User: Which surface of this aldehyde dehydrogenase sequence does the antibody Fv cover?

Target: MAIFILKERATSRSMVVRARCTSCARTVAVENAGAEGTMVWRDPNLSSVELVRETDKPGLILKSD

Starting Fv: VH: QVQLVQSGAEVKKPGSSVKVSCKASGGSFSSYGINWVRQAPGQGLEWMGGILPGYGVINYAQKFQGRVTITADKSTSTAYMELSSLRSEDTAVYYCARTLYRRSGKSPILDVWGQGTTVTVSS VL: QSVLTQPPSASGTPGQRVTISCSGSSSNIGDFIVNWYQQLPGTAPKLLIYDDNERPSGVPDRFSGSKSGTSASLAISGLQSEDEADYYCAALDEDLVSWVFGGGIKLTVL

Structure prediction before any mutation:
Amino acid sequence: MAIFILKERATSRSMVVRARCTSCARTVAVENAGAEGTMVWRDPNLSSVELVRETDKPGLILKSD
Amino acid sequence: QVQLVQSGAEVKKPGSSVKVSCKASGGSFSSYGINWVRQAPGQGLEWMGGILPGYGVINYAQKFQGRVTITADKSTSTAYMELSSLRSEDTAVYYCARTLYRRSGKSPILDVWGQGTTVTVSS
Amino acid sequence: QSVLTQPPSASGTPGQRVTISCSGSSSNIGDFIVNWYQQLPGTAPKLLIYDDNERPSGVPDRFSGSKSGTSASLAISGLQSEDEADYYCAALDEDLVSWVFGGGIKLTVL
Repeated sequence: MAIFILKERATSRSMVVRARCTSCARTVAVENAGAEGTMVWRDPNLSSVELVRETDKPGLILKSD
Repeated sequence: QVQLVQSGAEVKKPGSSVKVSCKASGGSFSSYGINWVRQAPGQGLEWMGGILPGYGVINYAQKFQGRVTITADKSTSTAYMELSSLRSEDTAVYYCARTLYRRSGKSPILDVWGQGTTVTVSS
Repeated sequence: QSVLTQPPSASGTPGQRVTISCSGSSSNIGDFIVNWYQQLPGTAPKLLIYDDNERPSGVPDRFSGSKSGTSASLAISGLQSEDEADYYCAALDEDLVSWVFGGGIKLTVL
């Protein structure tokens, strides 16, 4: 299991999900979509998915504004 | 019953620009995307970019960044692709194609294609 | 250079089964559905298979699609002379943020 950050490209909306793979992470986001609808989370033109890599260095993972 | 109808063939000189239109009928124009794909003679399909008007998103292939401009007019349900600084290797058939989004949350489909617009670049 | 890899040509005789391959990567076929397009000479591409293995209305059931890992296949059974066309695979790509295509395969019916 790994942690992924999904970000909508047109807004600041984001999700942090636990999943086994990138496509699995998109499926979790689709299952938890709100008013934005499910389509946003299926299309890389509308949203990105980034694996949160484990490291021993301190660093920012997500900032909400 | 969605149809995409493109503007007619163009003959252009090197260094000029061409603007191809793609008029959509059927469905809600704001609910799907329009992509531009070209095919040089005897060659395969090459994605140039796309616009999703209802989402306010435009994406371009890296190869065409800086030369291609994609726009849409929601009031006429028409997308446009303009390619500048034309070269002989830009001679191709230019297609528009629809990205269909589905309420079930399934992946989008590139389902309907326009008839193509032949652009010939010659001196 | 196409993002997805297809052999340039294939051939078969009427009635035979032909399999057309498409090879990609984890950023495209591995993560996204595969669509297939048939392009008859002088015409626009036409959607033949979507969602890896689904047929639009009007496409005969002798056309079938499959996907395994980062590769996809289109099978045509009961090959007919009108199946002579170019065939393209396509998918979205996470890294390129785009639709990507195979180089196309010219199917000849002998």

Reply: It covers the stretch from helical Met39 and Arg42 through the loop of Asp43 to Leu46, along with Arg9, Val49 and a helical patch of Thr22, Ser23 and Arg26. Target residues have no prefix, while H: and L: mark the antibody's heavy and light chains, each numbered sequentially. All structures and binding effects here are computed, not measured.

User: What does arginine in place of H:Ser107 do?

Reply: The serine grazes Arg42. Computed binding goes down relative to the template, meaning the best design so far. No reliable pose emerges, though repulsion between the two arginines is plausible.

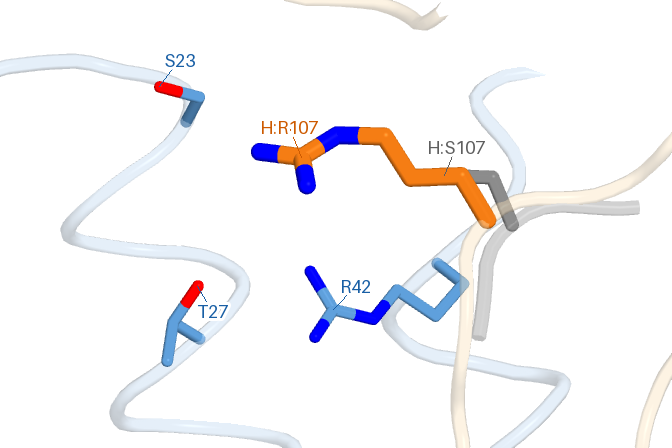
Arginine in place of H:Ser107 near Ser23, Thr27 and Arg42, with the old side chain gray, the new orange and target residues blue. Here and below, any dashes link polar atoms that lie close in one sampled model; only those that persist from model to model count as bonds in the text.

User: How about leucine in place of L:Asp31 and phenylalanine in place of L:Leu92?

Reply: L:Asp31 rests against Thr22 and Ser23, and L:Leu92 against Pro44. The pair is predicted to weaken binding. Its geometry is uncertain, but lost polarity or crowding at Pro44 could contribute.

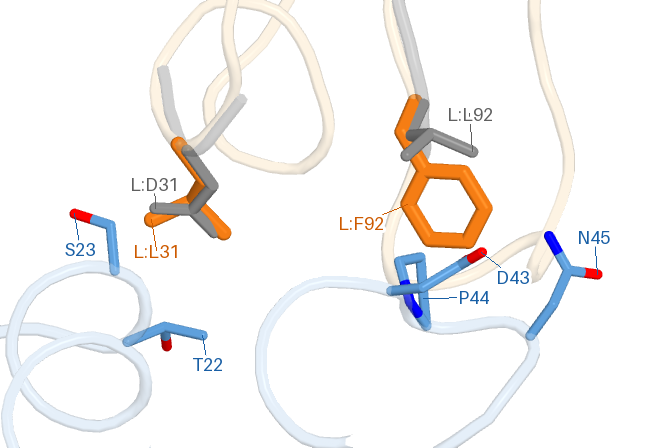
Leucine at L:31 and phenylalanine at L:92, with Thr22, Ser23 and Pro44.

User: And serine in place of H:Arg102, with phenylalanine in place of L:Asp93?

Reply: The arginine brushes Thr38 and Met39, and the aspartate brushes Pro44. This variant is far inferior by the score, which such faint contacts do not explain.

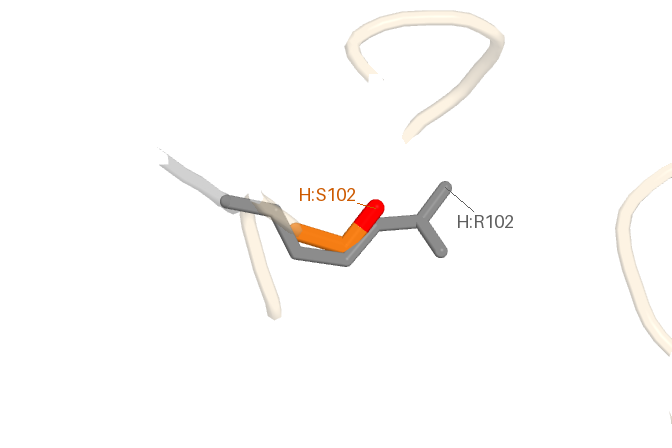
Serine in place of H:Arg102, with no target residue close enough to draw.

User: What about valine in place of L:Glu94?

Reply: This CDR-L3 glutamate lies against Thr22, forms a salt bridge with Arg26 and hydrogen-bonds to the Val49 backbone. The edit is predicted to destabilize the complex. The new contacts are unclear, but valine's side chain can make neither polar interaction, which probably accounts for the loss.

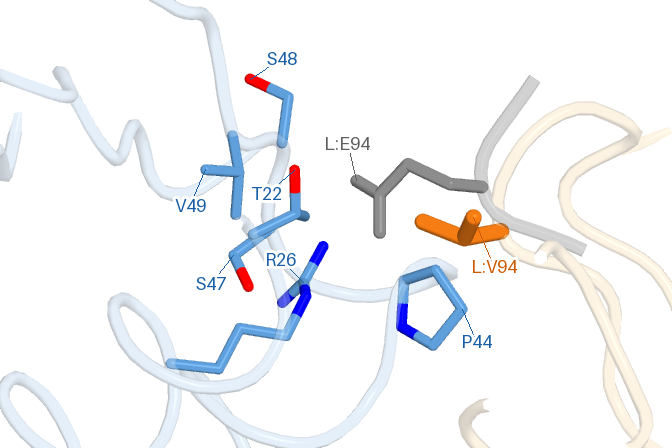
Valine in place of L:Glu94, near Thr22, Arg26 and Val49.

User: What happens with histidine in place of H:Pro108?

Reply: The proline sits against Asp43. Computed binding goes down sharply, leaving no dependable pose. Proline restricts the backbone, so it may hold CDR-H3 in a shape that fits the target loop.

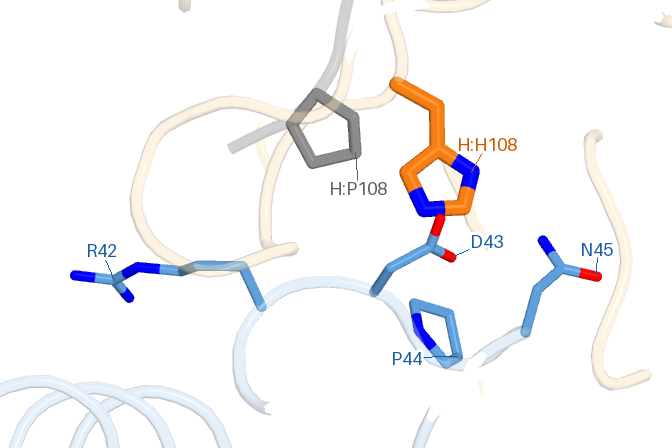
Histidine in place of H:Pro108, beside Arg42, Asp43 and Pro44.

User: And isoleucine in place of H:Asn59, plus tryptophan in place of L:Glu94?

Reply: The asparagine, in CDR-H2, hydrogen-bonds to Asn45, and the glutamate pairs with Arg26. By the model, this variant is less likely to bind. Both polar links are presumably lost, though their costs cannot be separated.

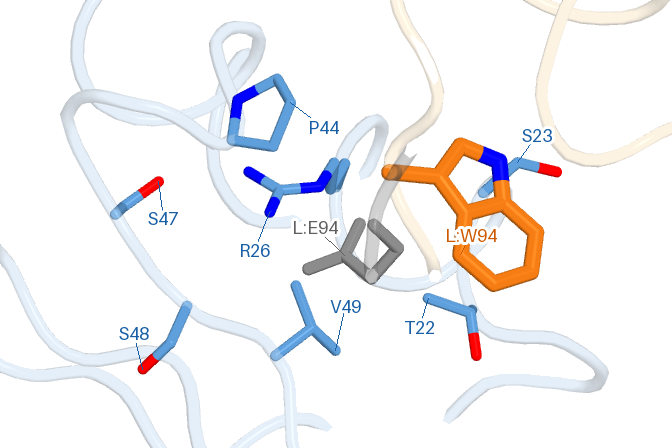
Tryptophan in place of L:Glu94, near Thr22, Arg26 and Val49.

User: What of leucine in place of H:Tyr101 and alanine in place of H:Gly105?

Reply: The tyrosine contacts Met39, Asp43 and Leu46 and hydrogen-bonds to Asp43, while the glycine's backbone bonds to Arg42. The result is inferior by the score. Leucine lacks the ring and hydroxyl, a possible cause, but the alanine may also matter.

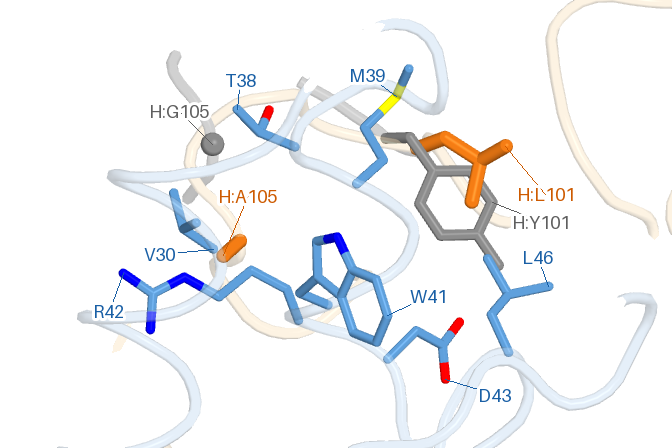
Leucine at H:101 and alanine at H:105, with Met39, Arg42, Asp43 and Leu46.

User: Suppose the round has tyrosine in place of L:Asp31 and glutamine in place of L:Glu94?

Reply: Both acids touch Thr22, and the glutamate also bridges to Arg26. Computed binding goes down. Glutamine keeps glutamate's shape, hinting that charge matters, although the tyrosine clouds that inference.

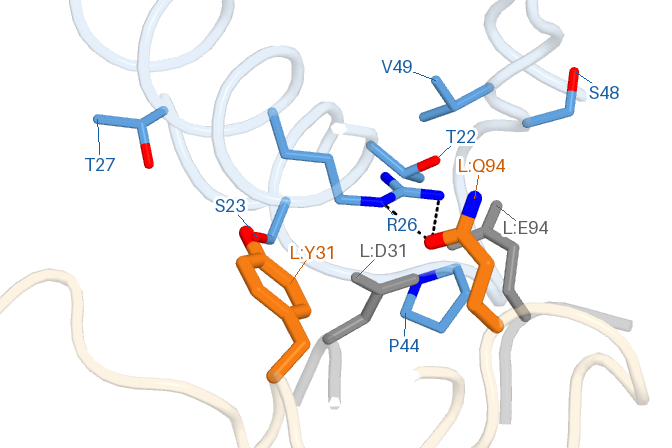
Tyrosine at L:31 and glutamine at L:94, with Thr22, Ser23 and Arg26.

User: How do leucine in place of H:Val57 and methionine in place of H:Arg102 fare?

Reply: The valine leans on Leu46, and the arginine skims Thr38 and Met39. Together the edits are predicted to weaken binding greatly. Leucine might fit poorly against Leu46, but no trustworthy structure settles it.

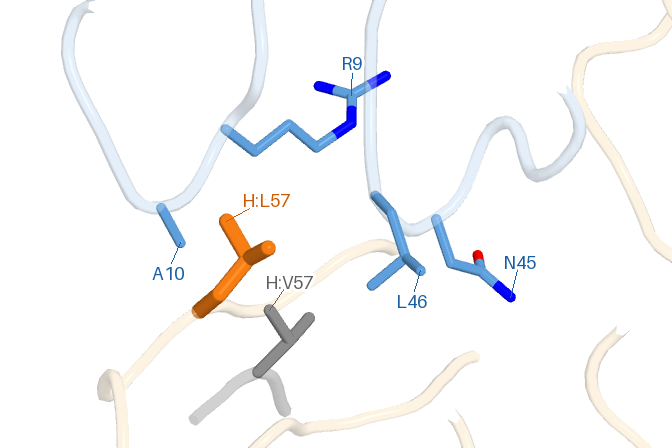
Leucine in place of H:Val57, near Arg9, Asn45 and Leu46.

User: And isoleucine in place of L:Asp93, with leucine in place of L:Val97?

Reply: The aspartate just reaches Pro44, while the valine meets Arg9 and Asn45. The model finds this variant much less likely to bind. Either edit might distort CDR-L3 or its fit.

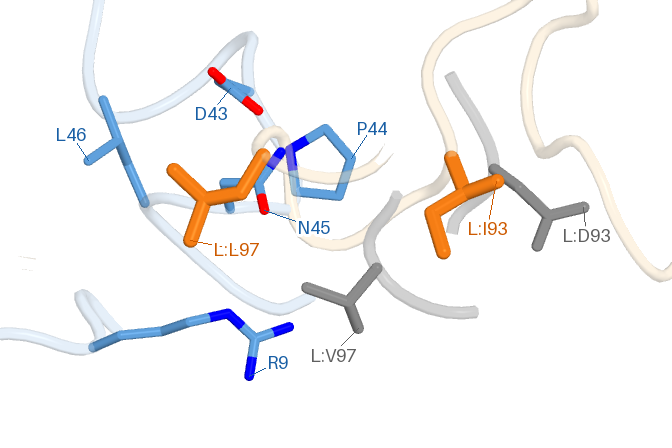
Isoleucine at L:93 and leucine at L:97, with Arg9, Pro44 and Asn45.

User: What if serine in place of H:Arg102 accompanies valine in place of L:Glu94?

Reply: The arginine has only its marginal contacts, whereas the glutamate holds Arg26 and Val49. Computed binding goes down steeply. The valine alone costs less, suggesting that the serine adds harm, perhaps through loop shape.

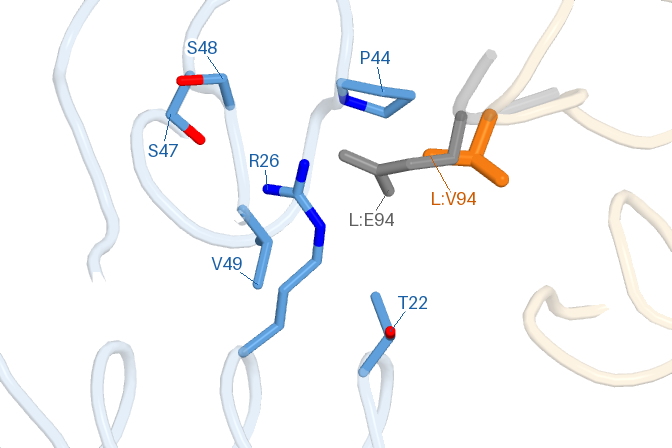
Valine in place of L:Glu94, with Thr22, Arg26 and Pro44.

User: What about asparagine in place of H:Tyr101 and proline in place of L:Leu92?

Reply: The tyrosine spans Met39, Asp43 and Leu46, and the leucine covers Pro44. The pair is predicted to destabilize the complex, possibly because smaller side chains cover less of this nonpolar surface.

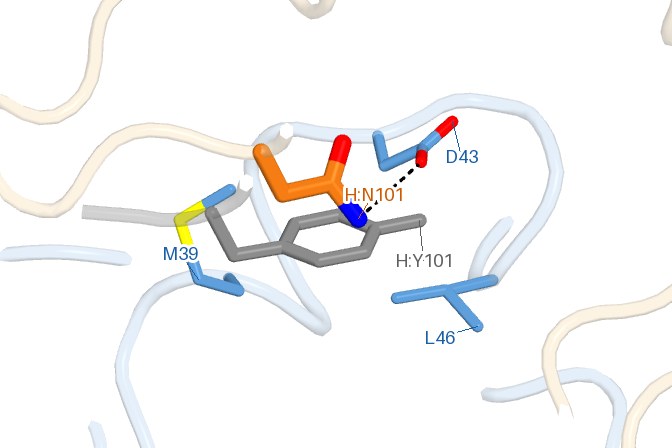
Asparagine in place of H:Tyr101, near Met39, Asp43 and Leu46.

User: And asparagine in place of L:Phe32, plus isoleucine in place of L:Glu94?

Reply: The CDR-L1 ring lies on Pro44, and the glutamate pairs with Arg26. By the score, the variant is inferior. Losing ring packing and the salt bridge is a likely explanation.

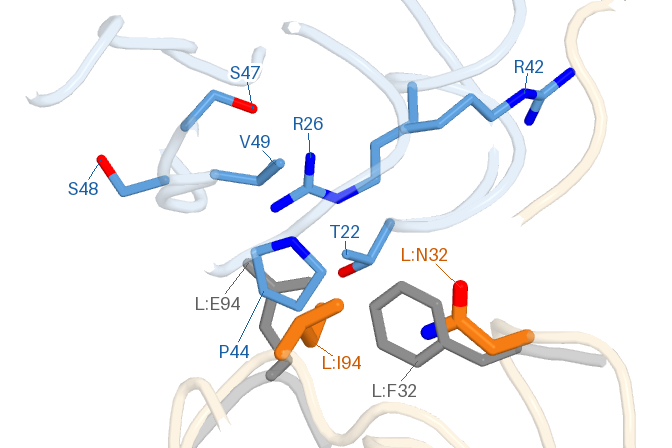
Asparagine at L:32 and isoleucine at L:94, with Arg26, Pro44 and Val49.

User: How about leucine in place of H:Gly105 and tyrosine in place of H:Ser107?

Reply: The glycine's backbone hydrogen-bonds to Arg42, which the serine grazes. These edits are predicted to strengthen binding, and the variant replaces the starting design as the template.

H:Tyr107 now lies against Arg42, and H:Leu105 brushes Met39 and Arg42 without the glycine's bond. Packing is lost between H:Leu52 and Leu46, L:Asp31 and Thr22, and L:Val97 and Asn45. Added cover around Arg42 may outweigh those losses, but neither edit is isolated.

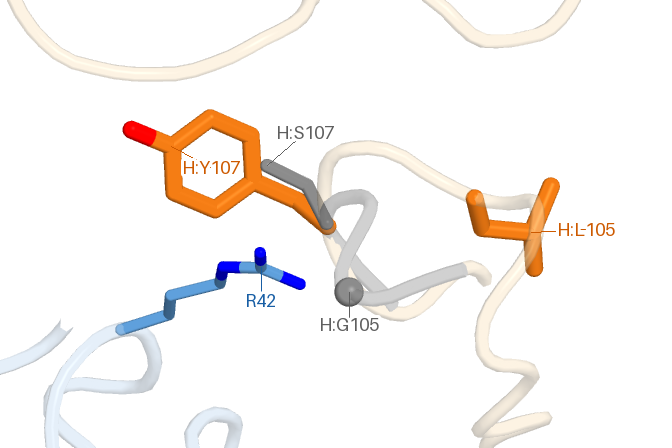
Leucine at H:105 and tyrosine at H:107, beside Arg42.

User: What follows from leucine in place of H:Tyr101 and glycine in place of L:Leu92?

Reply: The tyrosine bonds to Asp43 and contacts Met39 and Leu46, while L:Leu92 meets Pro44. The variant is far inferior to the new template by the score. Its pose is unresolved, but trimming both side chains probably strips away central packing.

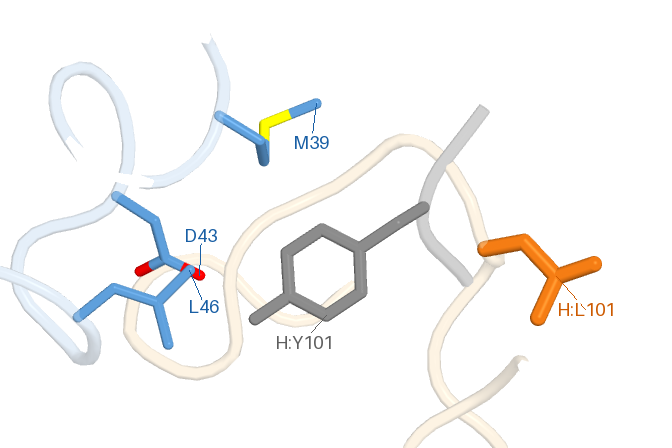
Leucine in place of H:Tyr101, near Met39, Asp43 and Leu46.

User: And tyrosine in place of H:Leu52?

Reply: In the template, this CDR-H2 leucine only skims Asn45 and Leu46. Computed binding goes up, so the edit is kept. Tyrosine settles against both residues, and its longer reach may help in this template.

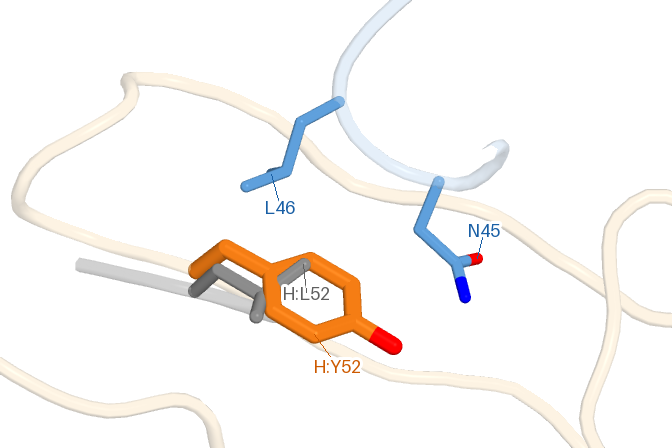
Tyrosine in place of H:Leu52, beside Asn45 and Leu46.

User: What of aspartate in place of H:Arg102 and glutamate in place of H:Arg103?

Reply: The first arginine grazes Met39, and the second has no consistent target contact. The pair is predicted to stabilize the complex and joins the template.

H:Asp102 still only grazes Met39, but H:Glu103 rests on Gly37 and hydrogen-bonds to the backbone and side chain of Thr38. L:Leu92 also gains contact with Asp43. A carboxylate suits those hydrogen-bond donors, which may explain the gain, though either charge reversal could contribute.

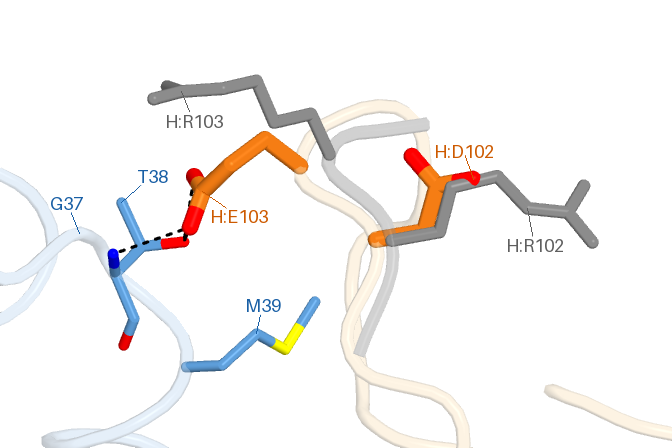
Aspartate at H:102 and glutamate at H:103, with Gly37, Thr38 and Met39.

User: And serine in place of H:Tyr52, with serine in place of H:Tyr107?

Reply: H:Tyr52 presses on Asn45 and Leu46, and H:Tyr107 on Arg42. The variant is more likely to bind, by the model, and becomes the template.

H:Ser52 scarcely reaches Leu46, and H:Ser107 brushes Met39 and Arg42. H:Asn59 gains packing against Asn45, while H:Tyr101 stops packing against Asp43 but keeps its hydrogen bond. These contacts do not readily explain the gain, and the two rings appear dispensable in this setting.

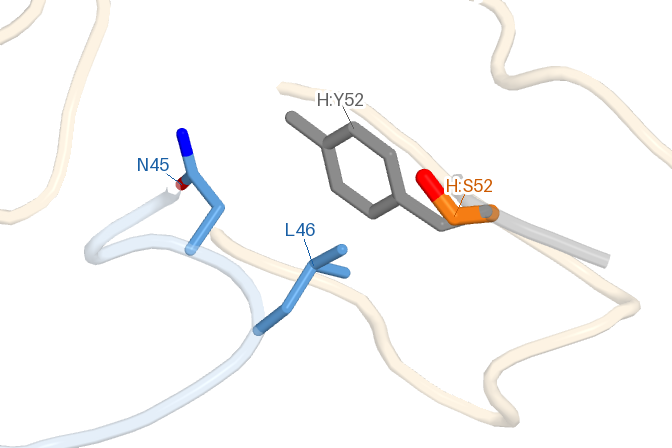
Serine in place of H:Tyr52, beside Asn45 and Leu46.

User: Which design is best overall?

Reply: That last template, which is far superior to the start by the score. It carries H:Ser52, H:Asp102, H:Glu103 and H:Leu105, with H:Ser107 restored and the light chain unchanged.

Its sequence: VH: QVQLVQSGAEVKKPGSSVKVSCKASGGSFSSYGINWVRQAPGQGLEWMGGISPGYGVINYAQKFQGRVTITADKSTSTAYMELSSLRSEDTAVYYCARTLYDESLKSPILDVWGQGTTVTVSS VL: QSVLTQPPSASGTPGQRVTISCSGSSSNIGDFIVNWYQQLPGTAPKLLIYDDNERPSGVPDRFSGSKSGTSASLAISGLQSEDEADYYCAALDEDLVSWVFGGGIKLTVL

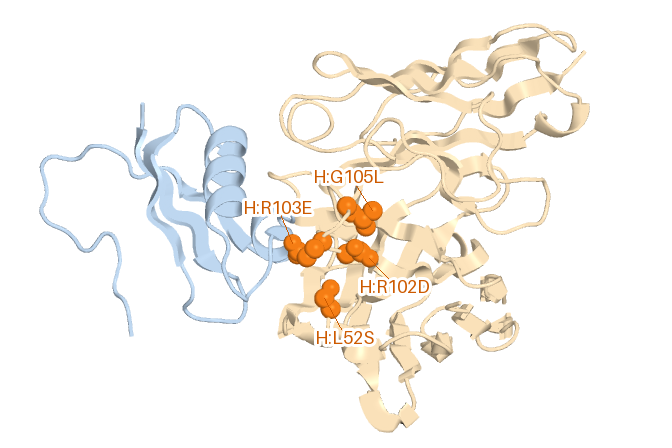
The whole complex, with the target pale blue, the binder pale orange and side chains that differ from the start as orange spheres.

User: So what does this target want from a binder?

Reply: The predictions favor nonpolar packing at the center: an aromatic ring with a hydroxyl at H:101 for Met39, Leu46 and Asp43, H:Tyr55 and H:Val57 on Leu46, L:Phe32 and L:Leu92 on Pro44, and proline at H:108. Around it they favor polar partners, with glutamate at L:94 for Arg26, glutamate at H:103 for Thr38, asparagine at H:59 for Asn45 and aspartate at L:31 for Ser23. Leucine at H:105 and aspartate at H:102 accompany gains despite little contact.

Single edits argue against histidine at H:108, arginine at H:107 and removing the acid at L:94. Paired edits argue more tentatively against shrinking H:Tyr101, replacing L:Leu92, enlarging H:Val57 or L:Val97, making L:Asp93 hydrophobic, or putting serine or methionine at H:102. More contact is not always favored, since small serines at H:52 and H:107 suffice in the best predicted design.